Student: A cysteine sits in a strand at this site on shikimate kinase from the Terrabacteria group, near the helix that ends the chain. How does a minibinder fit there?

The target sequence is: MRSALAAGNHIMLPEIRSDRRPNLVLIGFMGTGKSTIGRLCARRLDMEFRDSDALIEQRTNLSIPQIFAEKGEPWFRRIERIIIEELASHQGLVIATGGGVPLDPTNVERLRASGLLVLLRAQPDVILERVGPVHKRPLLAQGTDPKERIRTLLAEREAAYRKAAHCVVDTSHCSPEESAEKVVLLYKVTQGG

The starting binder is: DDDDDDDDIEEVDPAFLRMAIRAIRRLIRRYLRLDDRNSRAGRRLRRRIRRRARVLVRLIRNQ

Structure prediction before any mutation:
Amino acid sequence: MRSALAAGNHIMLPEIRSDRRPNLVLIGFMGTGKSTIGRLCARRLDMEFRDSDALIEQRTNLSIPQIFAEKGEPWFRRIERIIIEELASHQGLVIATGGGVPLDPTNVERLRASGLLVLLRAQPDVILERVGPVHKRPLLAQGTDPKERIRTLLAEREAAYRKAAHCVVDTSHCSPEESAEKVVLLYKVTQGG
Amino acid sequence: DDDDDDDDIEEVDPAFLRMAIRAIRRLIRRYLRLDDRNSRAGRRLRRRIRRRARVLVRLIRNQ
């Protein structure tokens, strides 16, 4: 079903002010705090917040696990690319992205052209604690040891994450508020106003 | 486990540094255009420039 995604029901951003500031984009693995920290950053900067995974679920009327089970990962990645392209065409947004977004160089190119990319990192133990029930996470539900699965996926993704990011913030030992403070500082350092 | 080292190290790439340098230059130009650089607005802008410069020097040294 492509009609809801192809015709006038794209991402609706009706509440965006005429904001000419570059986007602030949070990338990184699941459980690093992208959505929570992103909302805090948006509030501190008086910018609108968007979460790419939430938008995918809104546009498809399916949860991410349902999409993987019913449509498959290649289909999910195609929808994700459409959502990222639309988000990157705007200014003045704080964007939390799904963990697989930076694996596609096209997504990275569009996002870097739109603003500042900040990689949020955390240690595997911290990620495991934050993600909660692993059976609800398609990429973690496989195999026998979720922590080792996290470590393996992180190792596979590290080069892509580092290549995509303008800067890196480790959230392992920080509250969400402290992490947001660091991210906002880095963003403001890049702004003339 | 040394929390001090972790708190002071952020990794940045060359594009970040270029953006930060451009931004501080814009602030300096705005400051130099003020009619009264010792006004409340001028003092605030000067403090902001100093803070941004201090952060940028720290980031460059820690790369």

Tutor: The binder's short strand pairs with the target's at His166 and Val168, on either side of that cysteine, Cys167. Its two helices lie against the target's last helix, and binder Phe16 reaches both strand and helix. All structures here are models, so every effect on binding is a prediction.

Student: What happens with valine in place of Ala23, alanine in place of Arg30 and alanine in place of Val55 in the binder?

Tutor: This step is predicted to weaken binding greatly, and no reliable pose emerges. In the first helix, Ala23 rests against target Thr190 and Gln191, while Arg30 only grazes the target's tail. Val55, in the second helix, covers target Leu185 and Val189. Crowding at 23 or lost hydrophobic contact at 55 could be responsible. The starting design remains the current lead.

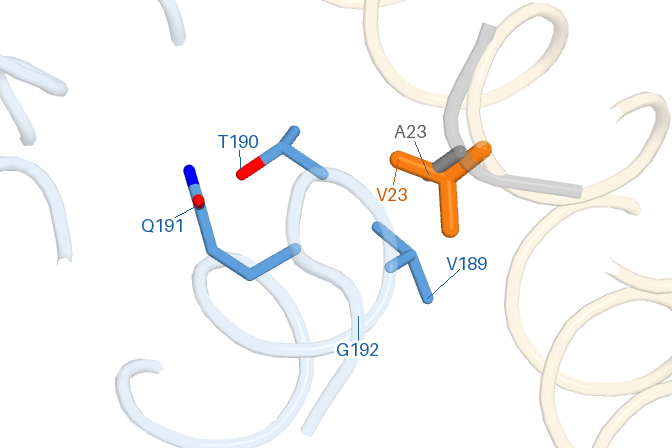
Valine in place of Ala23 near target Thr190 and Gln191, with the old side chain gray, the new one orange and target residues blue. Each close-up shows one of several predicted models, with close polar atoms joined by dashes; a bond that most other predictions lack is treated as absent in the text.

Student: And lysine in place of Glu10, isoleucine in place of Ala23 and tyrosine in place of Leu59?

Tutor: They are expected to hurt badly, so the lead stands. Lys10 loses glutamate's faint touch on target Val168. Ile23 adds target Gly192, and Tyr59, in the second helix, keeps Leu186 while reaching Cys167 and the Val168 backbone. But the binder shifts, breaking its strand's backbone hydrogen bonds to Val168 and His166. The bulkier residues may push it out of position.

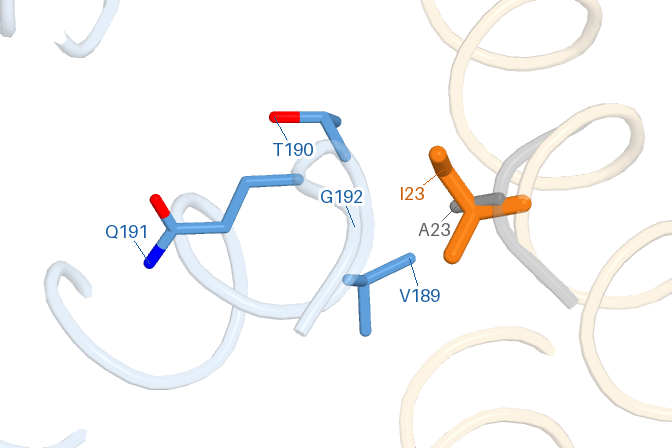
Isoleucine in place of Ala23, with target Thr190, Gln191 and Gly192.

Student: What about leucine in place of Glu10, tyrosine in place of Glu11 and methionine in place of Leu34?

Tutor: Together they are predicted to boost binding, and this becomes the current lead. Leu10 lies against target Arg121, Val168 and Asp170 and forms a backbone hydrogen bond with Val168. Tyr11 gives up a salt bridge to target Arg162 but rests against that residue and keeps its own backbone bond. Loop position 34 stays off the target. Nonpolar surface probably suits this strand, covering valine and the arginines' carbon chains, though no single substitution can take the credit.

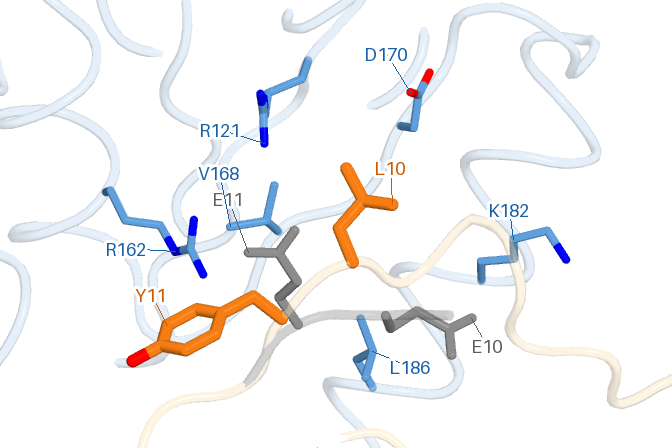
Leucine in place of Glu10 and tyrosine in place of Glu11, with target Arg121, Arg162, Val168 and Asp170.

Student: How about histidine in place of Ile9 and leucine in place of Phe16?

Tutor: Binding is predicted to diminish sharply, with no dependable pose, and neither is kept. Ile9, just before the strand, touches target Leu186. Phe16, in the first helix, nestles among target Leu116, His166, Cys167, Leu186, Val189 and Thr190. Leucine may underfill that largely hydrophobic hollow, although the more polar histidine could also contribute.

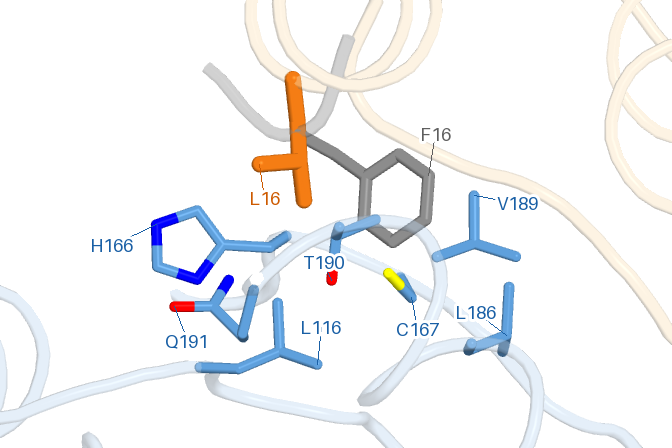
Leucine in place of Phe16, with target Leu116, His166, Cys167, Leu186, Val189 and Thr190.

Student: What of phenylalanine in place of Tyr11 and methionine in place of Leu27?

Tutor: The pair is predicted to be harmless but no improvement, so the lead stays. Phe11 meets target Arg162 and Val168 as tyrosine does, suggesting that the hydroxyl is dispensable. Met27, in the first helix, simply takes over leucine's contact with target Gly192.

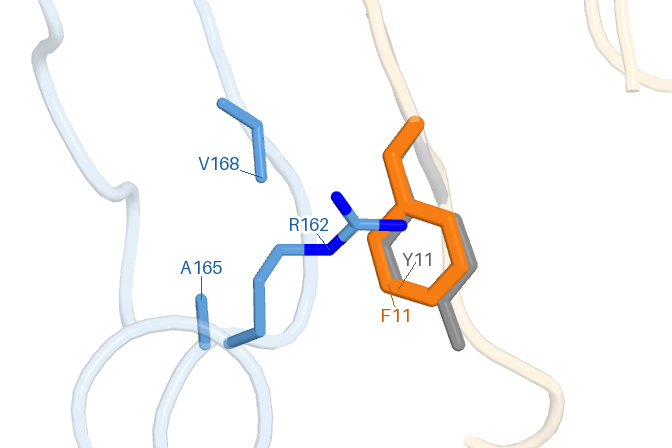
Phenylalanine in place of Tyr11, with target Arg162 and Val168.

Student: Suppose we take tyrosine in place of Met19 and isoleucine in place of Arg52?

Tutor: That is predicted to be very harmful and is not carried forward. Met19, in the first helix, lies against target His166 and Thr190. Arg52, in the second, hydrogen-bonds to the backbone of target Lys188, Gln191 and Gly193. The variant has no trustworthy pose to inspect. A rigid ring may fit poorly at 19, or isoleucine's early branching may not suit 52.

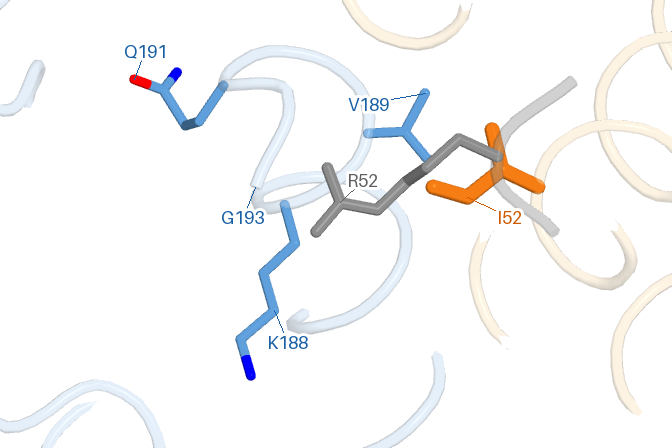
Isoleucine in place of Arg52, with target Lys188, Val189, Gln191 and Gly193.

Student: And serine in place of Asp13 with leucine in place of Arg52?

Tutor: This step is expected to help, and it gives the new lead. Ser13, in the loop after the strand, loses aspartate's salt bridge to target Arg112. It keeps the backbone pairing with His166 and adds a side-chain hydrogen bond to that backbone. Leu52 trades arginine's hydrogen bonds for nonpolar contact with target Val189, Gly192 and Gly193. Either substitution could drive the gain, but losing those hydrogen bonds seems unlikely to explain the previous step by itself.

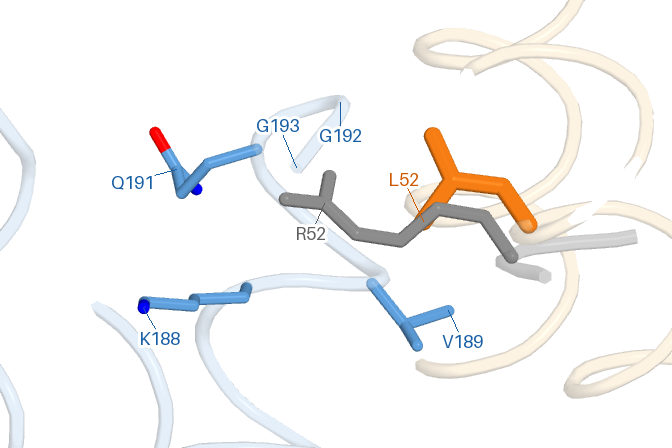
Leucine in place of Arg52, with target Val189, Gly192 and Gly193.

Student: What comes of leucine in place of Asp6 and isoleucine in place of Leu17?

Tutor: They are predicted to strengthen binding, and both enter the current lead. Leu6, in the acidic opening loop, only brushes target Leu185, and helix position 17 has no lasting target contact before or after. Nearby, binder Asp4 settles against Leu185 and the Asp7 backbone hydrogen-bonds to target Lys182. The loop may be better seated, but the substituted residues' own contacts explain little.

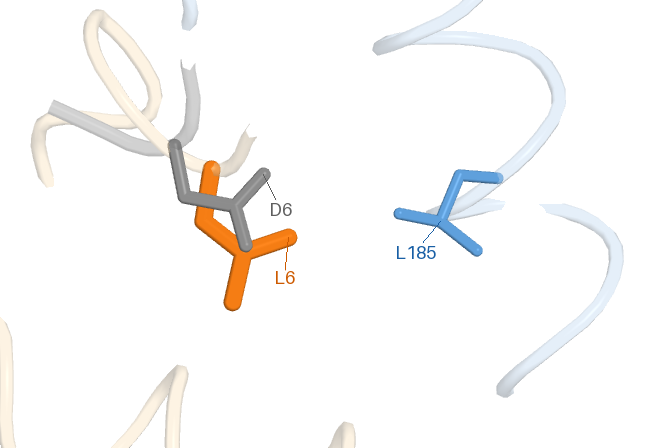
Leucine in place of Asp6, with target Leu185.

Student: How do valine in place of Asp4 and alanine in place of Met19 fare?

Tutor: Predicted binding hardly changes, and the lead is retained. Val4 extends from target Leu185 to Glu181 and Lys182, while binder Asp5 loses its salt bridge to Lys182. Ala19 keeps target Thr190 but no longer reaches His166. Gains and losses may cancel, or methionine's length may matter little.

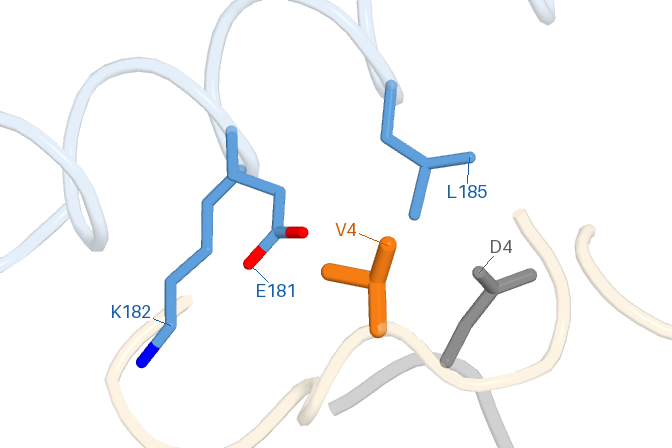
Valine in place of Asp4, with target Glu181, Lys182 and Leu185.

Student: What about alanine in place of Ile9 and leucine in place of Arg51?

Tutor: These are expected to hurt, so they are dropped. Ala9 gains a backbone hydrogen bond with target Asp170 but gives up isoleucine's contact with Lys182 and Leu186. Leu51, in the second helix, loses arginine's light touch on target Leu185, and binder Asp4, Asp5 and Asp7 lose their holds too. A sizeable hydrophobic side chain at 9 may help seat that loop.

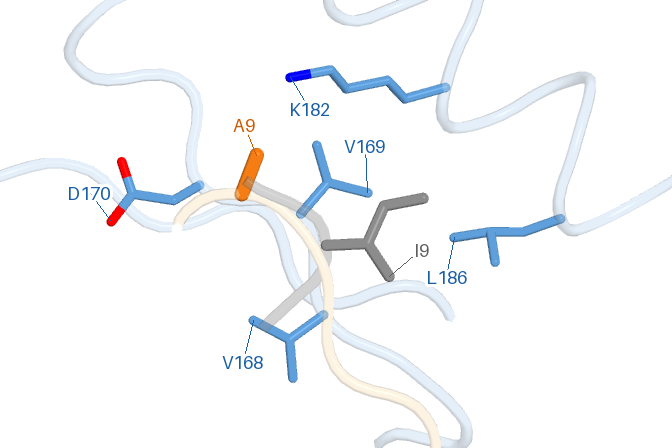
Alanine in place of Ile9, with target Asp170, Lys182 and Leu186.

Student: And tyrosine in place of Phe16, lysine in place of Arg26 and glutamine in place of Arg50?

Tutor: They are predicted to be neutral, leaving the lead unchanged. Tyr16 keeps the ring's contacts and adds a hydrogen bond to the target's Leu186 backbone, which perhaps only repays the cost of burying a hydroxyl. In the helices, Lys26 loses a marginal contact with target Thr190, and position 50 stays clear of the target.

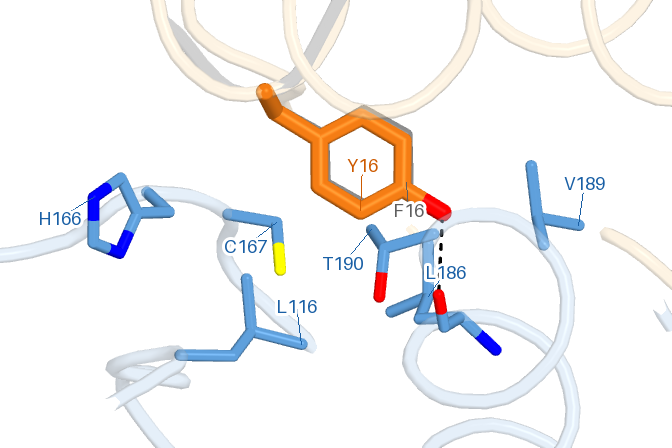
Tyrosine in place of Phe16, with target Leu116, Cys167 and Leu186.

Student: What if tyrosine in place of Phe16 comes with proline in place of Arg40?

Tutor: This is expected neither to help nor to hurt, and the lead holds. Tyr16 makes the same added bond. Position 40, early in the second helix where proline is more easily accommodated, remains away from the target.

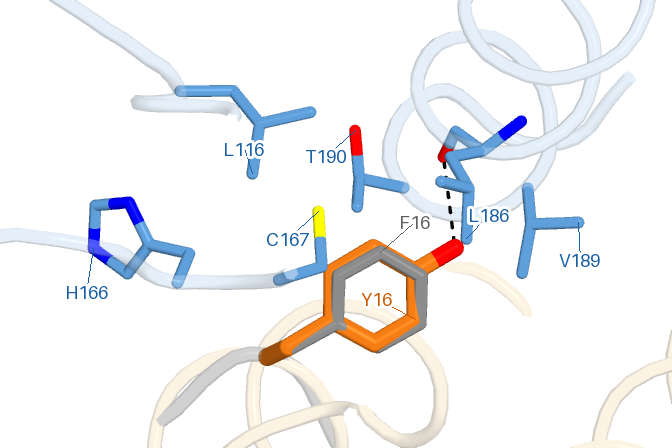
Tyrosine in place of Phe16, with target His166, Leu186 and Val189.

Student: How about asparagine in place of Met19 and phenylalanine in place of Arg51?

Tutor: A large weakening of binding is predicted, so neither stays. The binder adopts another pose. Asn19 leaves target His166 and Thr190 for Val189 and Gly192, hydrogen-bonding to the Val189 backbone, while Phe51 spreads over target Lys182, Leu185 and Leu186. A polar group at 19 or a new sticky ring at 51 may favor this different arrangement.

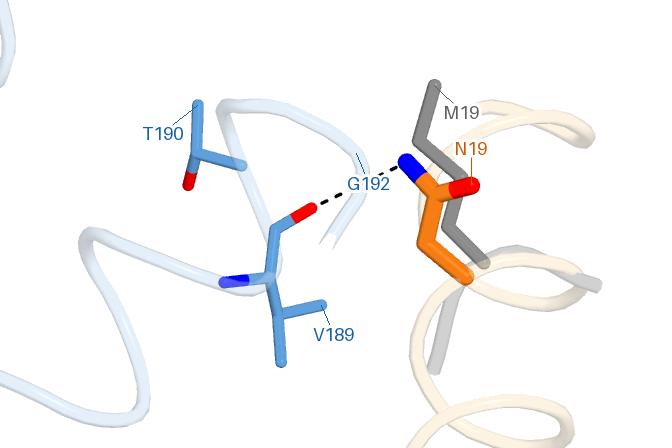
Asparagine in place of Met19, with target Val189, Thr190 and Gly192 and the old binder overlaid on the new pose.

Student: What happens with isoleucine in place of Val12 and tyrosine in place of Phe16?

Tutor: They are predicted to be harmless, without displacing the lead. Ile12, on the strand, only skims target His166, Cys167 and Leu186, as valine does, and Tyr16 again bonds to the Leu186 backbone. Binder Asp4, Asp5 and Asp7 lose their contacts here as well, so that loss need not be costly.

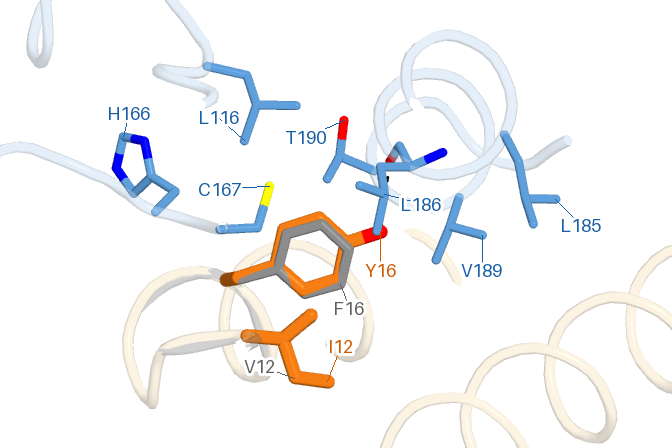
Isoleucine in place of Val12 and tyrosine in place of Phe16, with target His166, Cys167 and Leu186.

Student: And leucine in place of Asp8, phenylalanine in place of Leu27 and threonine in place of Arg51?

Tutor: This step is predicted to diminish binding and is set aside. In the opening loop, Leu8 keeps the backbone bond to target Asp170 and removes the like-charge pairing with it, but sacrifices a salt bridge to Lys182. Phe27 still meets target Gly192, while Thr51 loses touch with Leu185. The salt bridge may matter, or Arg51 may, since every step replacing it fares worse.

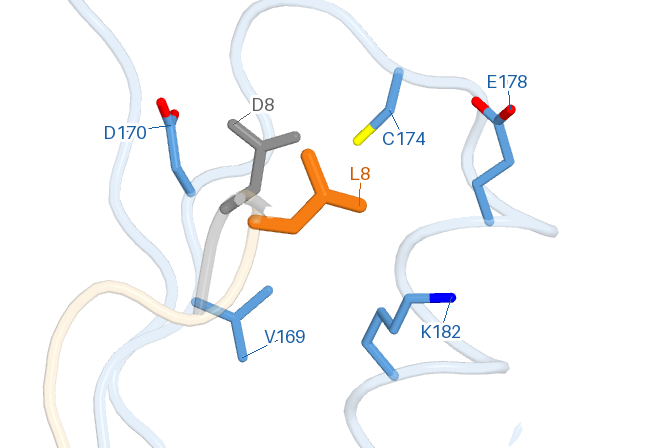
Leucine in place of Asp8, with target Asp170, Cys174, Glu178 and Lys182.

Student: Which design comes out best overall?

Tutor: The current lead, carrying Leu6, Leu10, Tyr11, Ser13, Ile17, Met34 and Leu52. Its interface is modeled with confidence, and it is predicted to bind far better than the start.

Its sequence is: DDDDDLDDILYVSPAFIRMAIRAIRRLIRRYLRMDDRNSRAGRRLRRRIRRLARVLVRLIRNQ

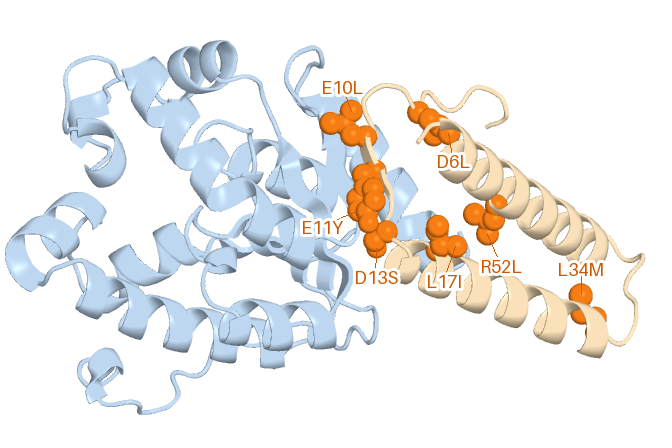
The final complex, with the target pale blue, the binder pale orange and side chains that differ from the start as orange spheres.

Student: So what does this target want from a binder?

Tutor: The predictions favor a strand paired with target His166 and Val168, with leucine at binder position 10, an aromatic ring at 11 and serine at 13. Phenylalanine or tyrosine at 16 fills the hollow beside target Cys167. Hydrophobic side chains at 9, 52, 55 and 59 cover the target's last helix, while the acidic loop, with leucine at 6, meets target Lys182.

Because the substitutions come in groups, the cautions are tentative. The predictions favor keeping Asp8 and Arg51, and avoiding bulk at 23, tyrosine or asparagine at 19, and smaller side chains at 9 or 16. Above all, they disfavor new contacts that come at the cost of the strand pairing.